# Substitutions in an antibody Fv against the YcgL domain protein PMI1171

Target, the YcgL domain-containing protein PMI1171 of Proteus mirabilis: MKMICAIYRSTKRDQTYLYIEKKDDFSRIPEELLQSFGEPQFAMLLDLAQRQRLANADIEKVKQALTDQGFYLQVPPPVESMLNAYLDELKNSEKTE

Starting Fv: VH: QVQLQESGPGLVKPSETLSLTCTVSGFSLTRYLLHWVRQAPGKGLEWLGVITLEADIDYNTPFTSRLTISVDTSKNQFSLKLSSVTAADTAVYYCARDDSFGIVHWGQGTLVTVSS VL: EIVLTQSPDFQSVTPKEKVTITCRASQSVEEMLHWYQQKPDQSPKLLIKHISTLASGIPSRFSGSGSGTDFTLTINSLEAEDAATYYCQQSLDGGVTFGQGTKLEIK

Modelled complex:
Amino acid sequence: MKMICAIYRSTKRDQTYLYIEKKDDFSRIPEELLQSFGEPQFAMLLDLAQRQRLANADIEKVKQALTDQGFYLQVPPPVESMLNAYLDELKNSEKTE
Amino acid sequence: QVQLQESGPGLVKPSETLSLTCTVSGFSLTRYLLHWVRQAPGKGLEWLGVITLEADIDYNTPFTSRLTISVDTSKNQFSLKLSSVTAADTAVYYCARDDSFGIVHWGQGTLVTVSS
Amino acid sequence: EIVLTQSPDFQSVTPKEKVTITCRASQSVEEMLHWYQQKPDQSPKLLIKHISTLASGIPSRFSGSGSGTDFTLTINSLEAEDAATYYCQQSLDGGVTFGQGTKLEIK
């Protein structure tokens, strides 16, 4: 069966997204979270039952969070992960010397 | 102010790779859904793929094995590569910006002909 | 895969008449159904977003309706400039599917 979620982009924070159960229904989101998130900008509607994975989130954690609390907050990846990606680039560049 | 412009070779030989670039201005690539859509002569619109937020890429299922979409934010460009082309890939190719309430901004389109 | 089937494929119409174009989805697309107009040698133009909301600058003679899997584009009192091909499009799940198109010509 379908598992629809709506994704909104934060207007205050880069790389920050809010997944909710129903488009335009923020009733299950804590008020303080919404205030720090800023005016939500609608991005897309997904059927999570049709997907195997998400690019920047664990799809099973997203499904569980939507079931348990009605939302999932996606934040930027940790700085360590970005450093590892940079170091991998440097290793690949050294091969052509 | 918002502009999208397709560029690339107009003629590609069968079995080779079709490469197109969309150059954008007036907006940040990373804030919008960006699509490639094509239209064979006299035919309907066919969606190829999308770059979603934060460079997550989805392809139309028939193209998943041949199509690569990529982005270069430093050049304000996103690109399409379609490998192993045949005459069936002859089409006008559009890049387009989706504002999440429909696709309002389209490039002018570029015709790519696949022929020997 | 979601398939959108439009009806009719082609219609020859008289100015001032009411025109109805239908779009049927193979499964529910929720509210993520949009309509486009395309004139020869032009890029598509968004007419209606989210079933029934007119895009900016679109004349009020255009309207959309429907729910679930069945959707309708209506042109009340057709004008000569409305001769074009019309597409429905769904955007559920980040993907995009277009209907096959409906070509309207003026008699």

Residues are numbered sequentially along each chain, not by an antibody convention. Every structure and outcome here is a computational prediction, and none comes from an experiment.

The site centres on a target strand running from Q41 to D47, which presents the nonpolar residues F42, A43, M44 and L45. Around it lie the target's I4 and Y17 and its basic residues K2, R9, K23 and R51. The heavy chain covers target F42 to M44 and Y17, while the light chain gathers around target L45. Each variant is compared with the reference, the best design up to that point, which is initially the starting Fv.

Variant 1. Light-chain E31->D, in CDR-L1, is far inferior by the score. The glutamate forms a salt bridge with target K23, whereas the aspartate variant yields no reliable model of the complex. Aspartate keeps the charge but is one methylene shorter, which suggests that reach matters here.

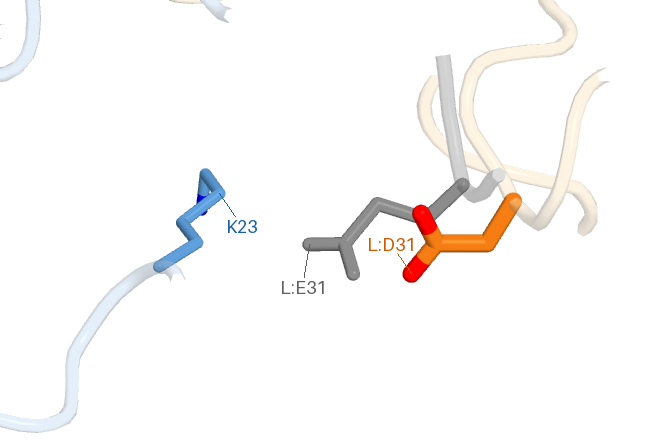
Light-chain E31->D laid onto the reference pose near target K23, with the old side chain gray, the new one orange and the target's residues blue. Dashes in these pictures mark polar contacts in a single prediction; the text follows the consensus of the predictions, so the two can differ.

Variant 2. Light-chain M32->V, also in CDR-L1, proves far inferior. Methionine lies against target F42 and L45, and with valine the Fv cannot be placed with confidence. A short, branched side chain probably cannot span this nonpolar patch as flexible methionine does.

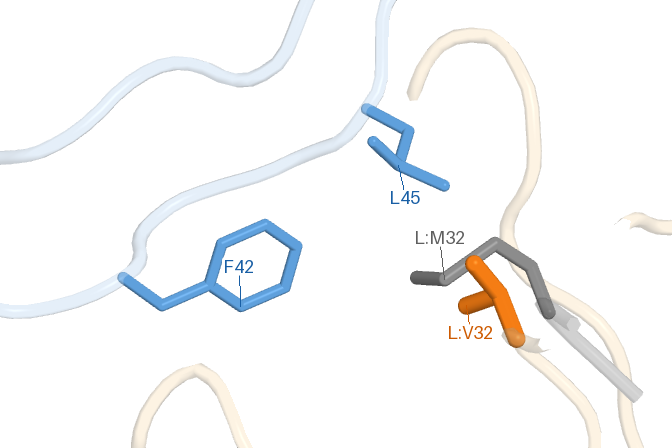
Light-chain M32->V with target F42 and L45.

Variant 3. Light-chain E30->Y, in CDR-L1, scores about level with the reference and is not kept. Tyrosine rests on target I4 and L45 just as glutamate does, and light-chain M32 gains a contact with target K23. The negative charge at position 30 thus appears dispensable.

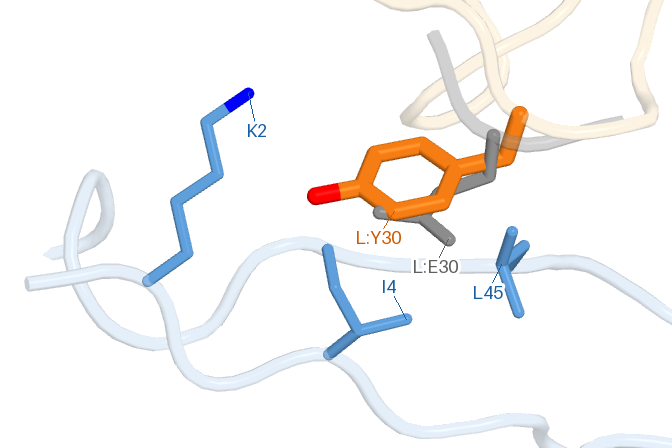
Light-chain E30->Y with target K2, I4 and L45.

Variant 4. With heavy-chain S100->V, in CDR-H3, the design is far inferior by the score. Serine fits against target F42 and A43 and hydrogen-bonds to their backbone. Valine gives no dependable pose, plausibly because it adds branching in a tight space and has no hydroxyl to offer.

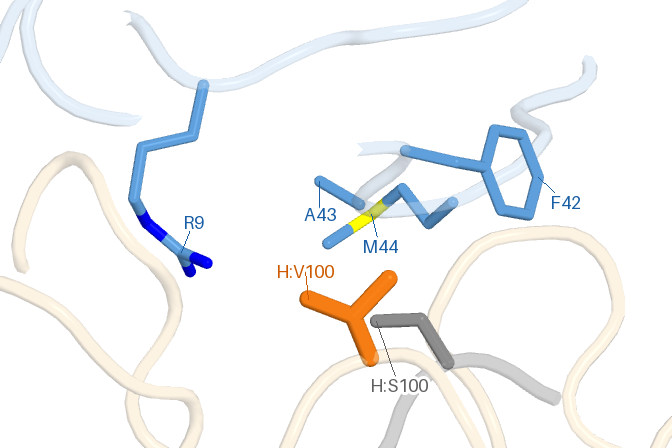
Heavy-chain S100->V with target R9, F42, A43 and M44.

Variant 5. Heavy-chain F101->G, in CDR-H3, is far superior by the score and becomes the reference. Neither residue touches the target consistently, so direct contacts do not explain the gain. Removing the ring or freeing the backbone may let the loop settle more favorably.

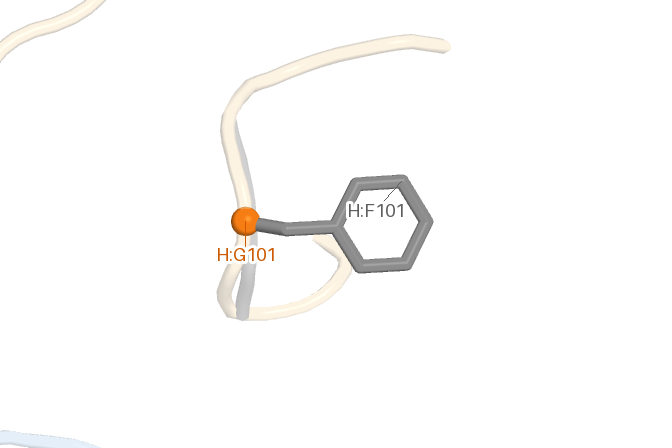
Heavy-chain F101->G, with no target residue close enough to be drawn.

Variant 6. Heavy-chain L33->Y, in CDR-H1, is inferior to the new reference. Leucine only grazes target A43, while tyrosine presses on both A43 and M44. However, heavy-chain L53 loses its contacts with target I7 and M44, so the larger ring seems to take up room at a neighbor's expense.

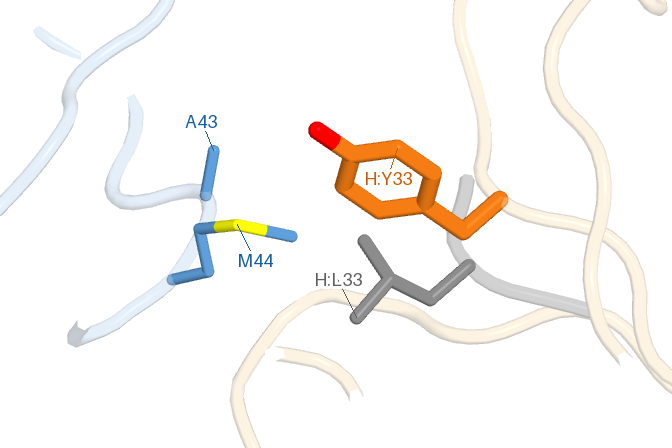
Heavy-chain L33->Y with target A43 and M44.

Variant 7. Light-chain S28->W, in CDR-L1, leaves the score essentially unchanged, and serine stays. A hydrogen bond from the serine's backbone to target K2 gives way to a glancing contact with the same lysine. That bond apparently contributes little, and the large indole finds little surface to cover.

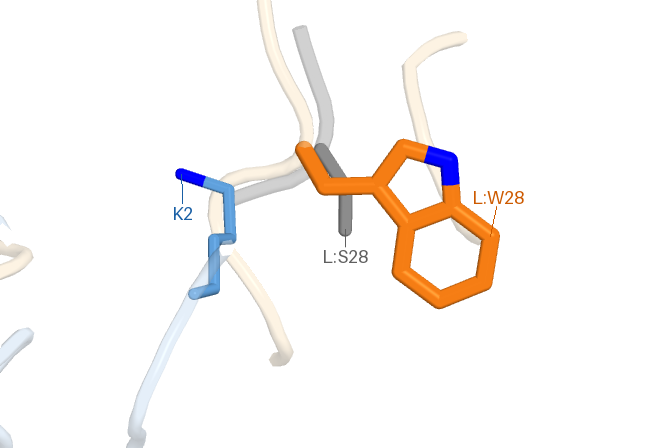
Light-chain S28->W with target K2.

Variant 8. Light-chain D93->E, in CDR-L3, comes out far inferior. Aspartate makes a backbone-to-backbone hydrogen bond with target L45, touches L46, hydrogen-bonds to the backbone of D47 and forms a salt bridge with R51. No trustworthy pose emerges for glutamate, whose extra length may not fit this closely spaced network.

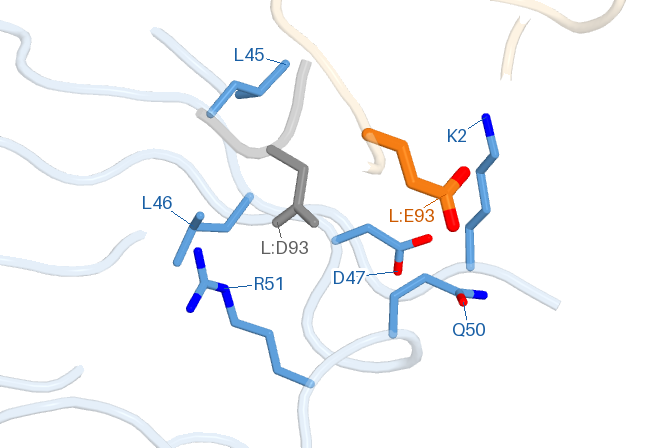
Light-chain D93->E laid onto the reference pose near target L45, L46, D47 and R51.

Variant 9. Light-chain D93->P is roughly equivalent to the reference by the score and is not carried forward. Proline gives up the polar bonds and lies against target L45, L46 and D47, and the Fv shifts. Heavy-chain Y32 now meets target R9, and heavy-chain L33 and T52 meet target M44, while heavy-chain L53, D56 and S100 part from target I7, A55 and F42, respectively. The new packing may offset the losses, which would explain why compact proline is tolerated where glutamate is not.

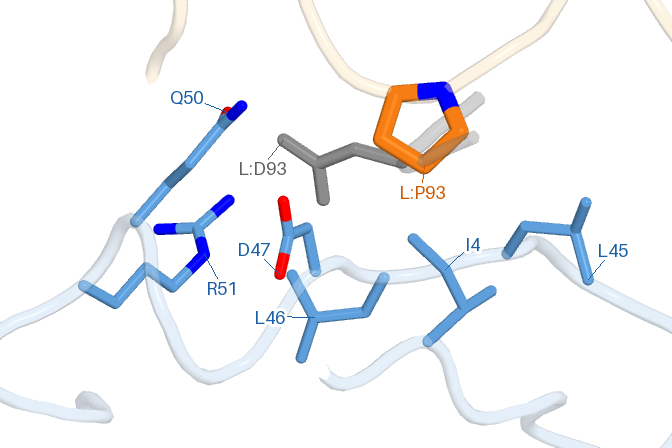
Light-chain D93->P with target L45, L46, D47 and R51.

Variant 10. Light-chain E30->I gives an inferior score. Isoleucine retains the contacts with target I4 and L45, but heavy-chain L53 loses touch with target I7. The local contacts do not account for the decline. Since tyrosine is tolerated, branching next to the backbone is a likelier cause than loss of charge.

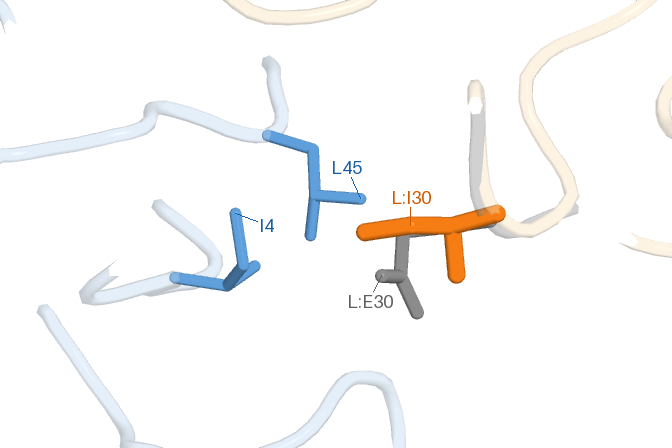
Light-chain E30->I with target I4 and L45.

Variant 11. Light-chain E30->R is far inferior by the score. Glutamate sits against target I4 and L45, but with arginine the complex is too uncertain to assign contacts. Both uncharged replacements fare better against their references, so repulsion from the basic residues around the site is a reasonable inference.

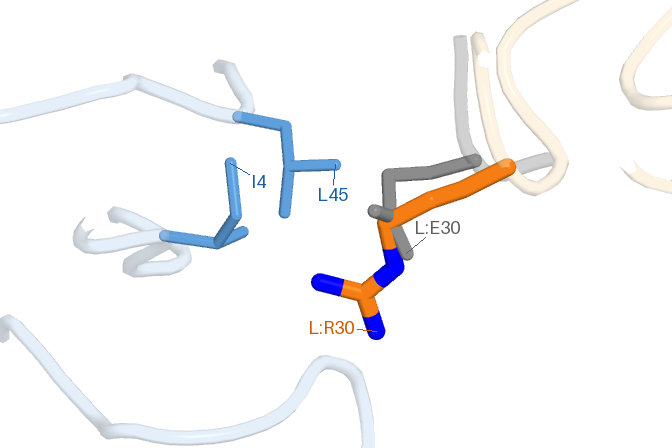
Light-chain E30->R laid onto the reference pose near target I4 and L45.

Variant 12. Heavy-chain S100->T ranks as inferior. Threonine still touches target F42 but loses the contact with A43 and the hydrogen bonds to the backbone of both. A hydroxyl alone is evidently not enough, and the branching that threonine shares with valine probably prevents a close approach.

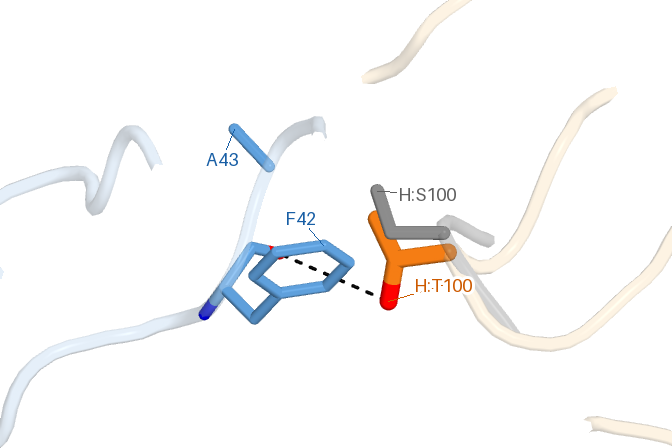
Heavy-chain S100->T with target F42 and A43.

Variant 13. Heavy-chain E54->L, in CDR-H2, is superior by the score and joins G101 in the reference. Glutamate hydrogen-bonds to target Y17 and lies against Y17 and N56. Leucine instead nestles against target I7 and Y17, and its backbone hydrogen-bonds to N56. Heavy-chain L33 and T52 gain contact with target M44, heavy-chain L53 trades target I7 for R9, and heavy-chain D56 leaves target A55. This patch seems to suit a nonpolar side chain, although the surrounding adjustments may also contribute.

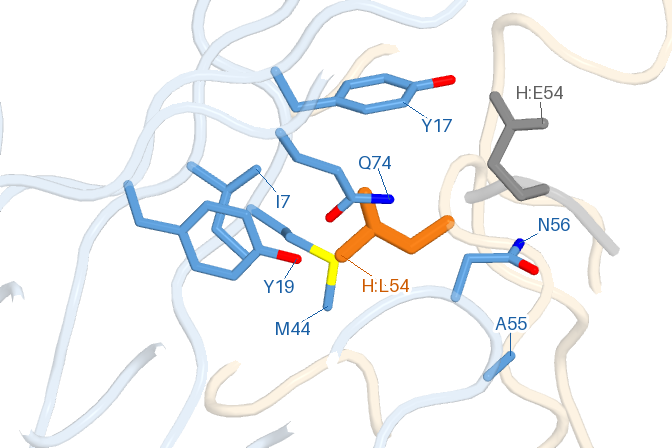
Heavy-chain E54->L with target I7, Y17, Y19 and N56.

Variant 14. Heavy-chain L33->N yields a superior score, and this variant becomes the reference. Leucine at this stage rests on target M44, which asparagine scarcely reaches, so the contacts do not explain the improvement. Taken with the tyrosine result, it suggests that a compact polar residue suits the position better than a bulky one.

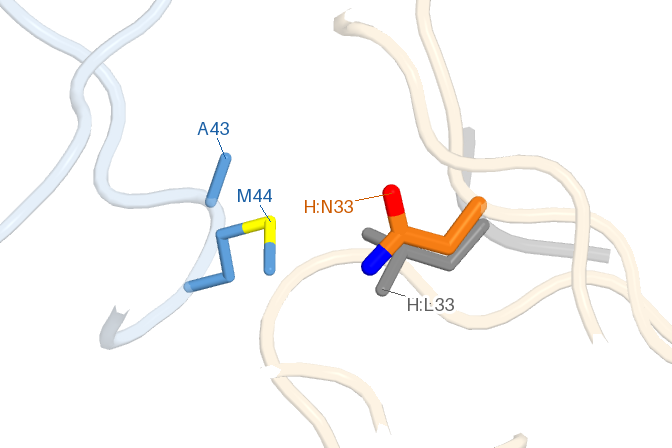
Heavy-chain L33->N with target A43 and M44.

Variant 15. Light-chain H50->L, in CDR-L2, is about on a par with the reference, so histidine remains. The histidine ring leans on target F42, whereas leucine only brushes F42 and K23. This contact appears to be a minor one.

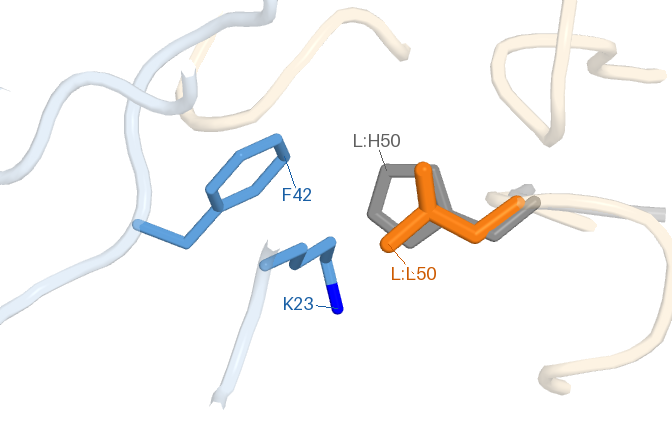
Light-chain H50->L with target K23 and F42.

The best design is variant 14, which carries heavy-chain L33->N/E54->L/F101->G and an unchanged light chain. It is far superior to the starting Fv by the score, and its interface is predicted with confidence.

Final Fv: VH: QVQLQESGPGLVKPSETLSLTCTVSGFSLTRYNLHWVRQAPGKGLEWLGVITLLADIDYNTPFTSRLTISVDTSKNQFSLKLSSVTAADTAVYYCARDDSGGIVHWGQGTLVTVSS VL: EIVLTQSPDFQSVTPKEKVTITCRASQSVEEMLHWYQQKPDQSPKLLIKHISTLASGIPSRFSGSGSGTDFTLTINSLEAEDAATYYCQQSLDGGVTFGQGTKLEIK

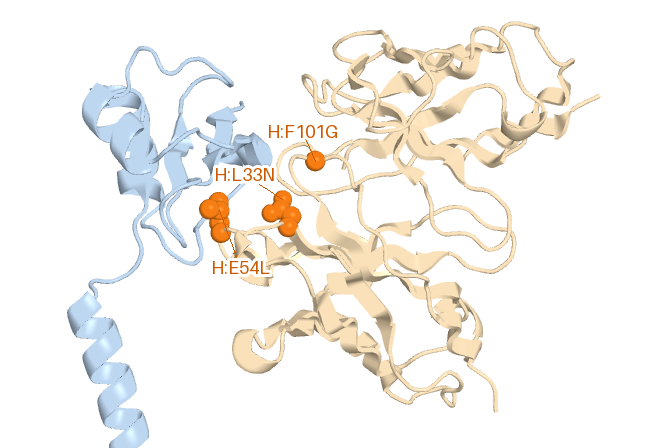
The final complex, with the target pale blue, the Fv pale orange and the substituted positions of heavy-chain L33->N/E54->L/F101->G as orange spheres.

Against this target, the predictions favor nonpolar cover for the central strand and its neighbors, with acidic residues facing the basic rim. Light-chain M32 supplies a long, flexible side chain over target F42 and L45, and light-chain L92 also meets L45. Heavy-chain L53 covers target A43 and M44, and heavy-chain L54 suits the patch formed by target I7, Y17 and Y19. At the rim, light-chain E31 appears to need its full length to reach target K23. Light-chain D93 pairs with target R51, as do the untested heavy-chain D56 and D58, although proline can replace D93 in a shifted pose.

The predictions also favor small residues at heavy-chain positions 33, 100 and 101, namely asparagine, serine and glycine, even though the final model shows little contact from them beyond S100 touching target F42. They disfavor tyrosine at heavy-chain 33, branching next to the backbone at heavy-chain 100 or light-chain 30 and 32, and arginine at light-chain 30. Exchanging aspartate and glutamate at light-chain 31 or 93 preserves the charge but sharply weakens predicted binding.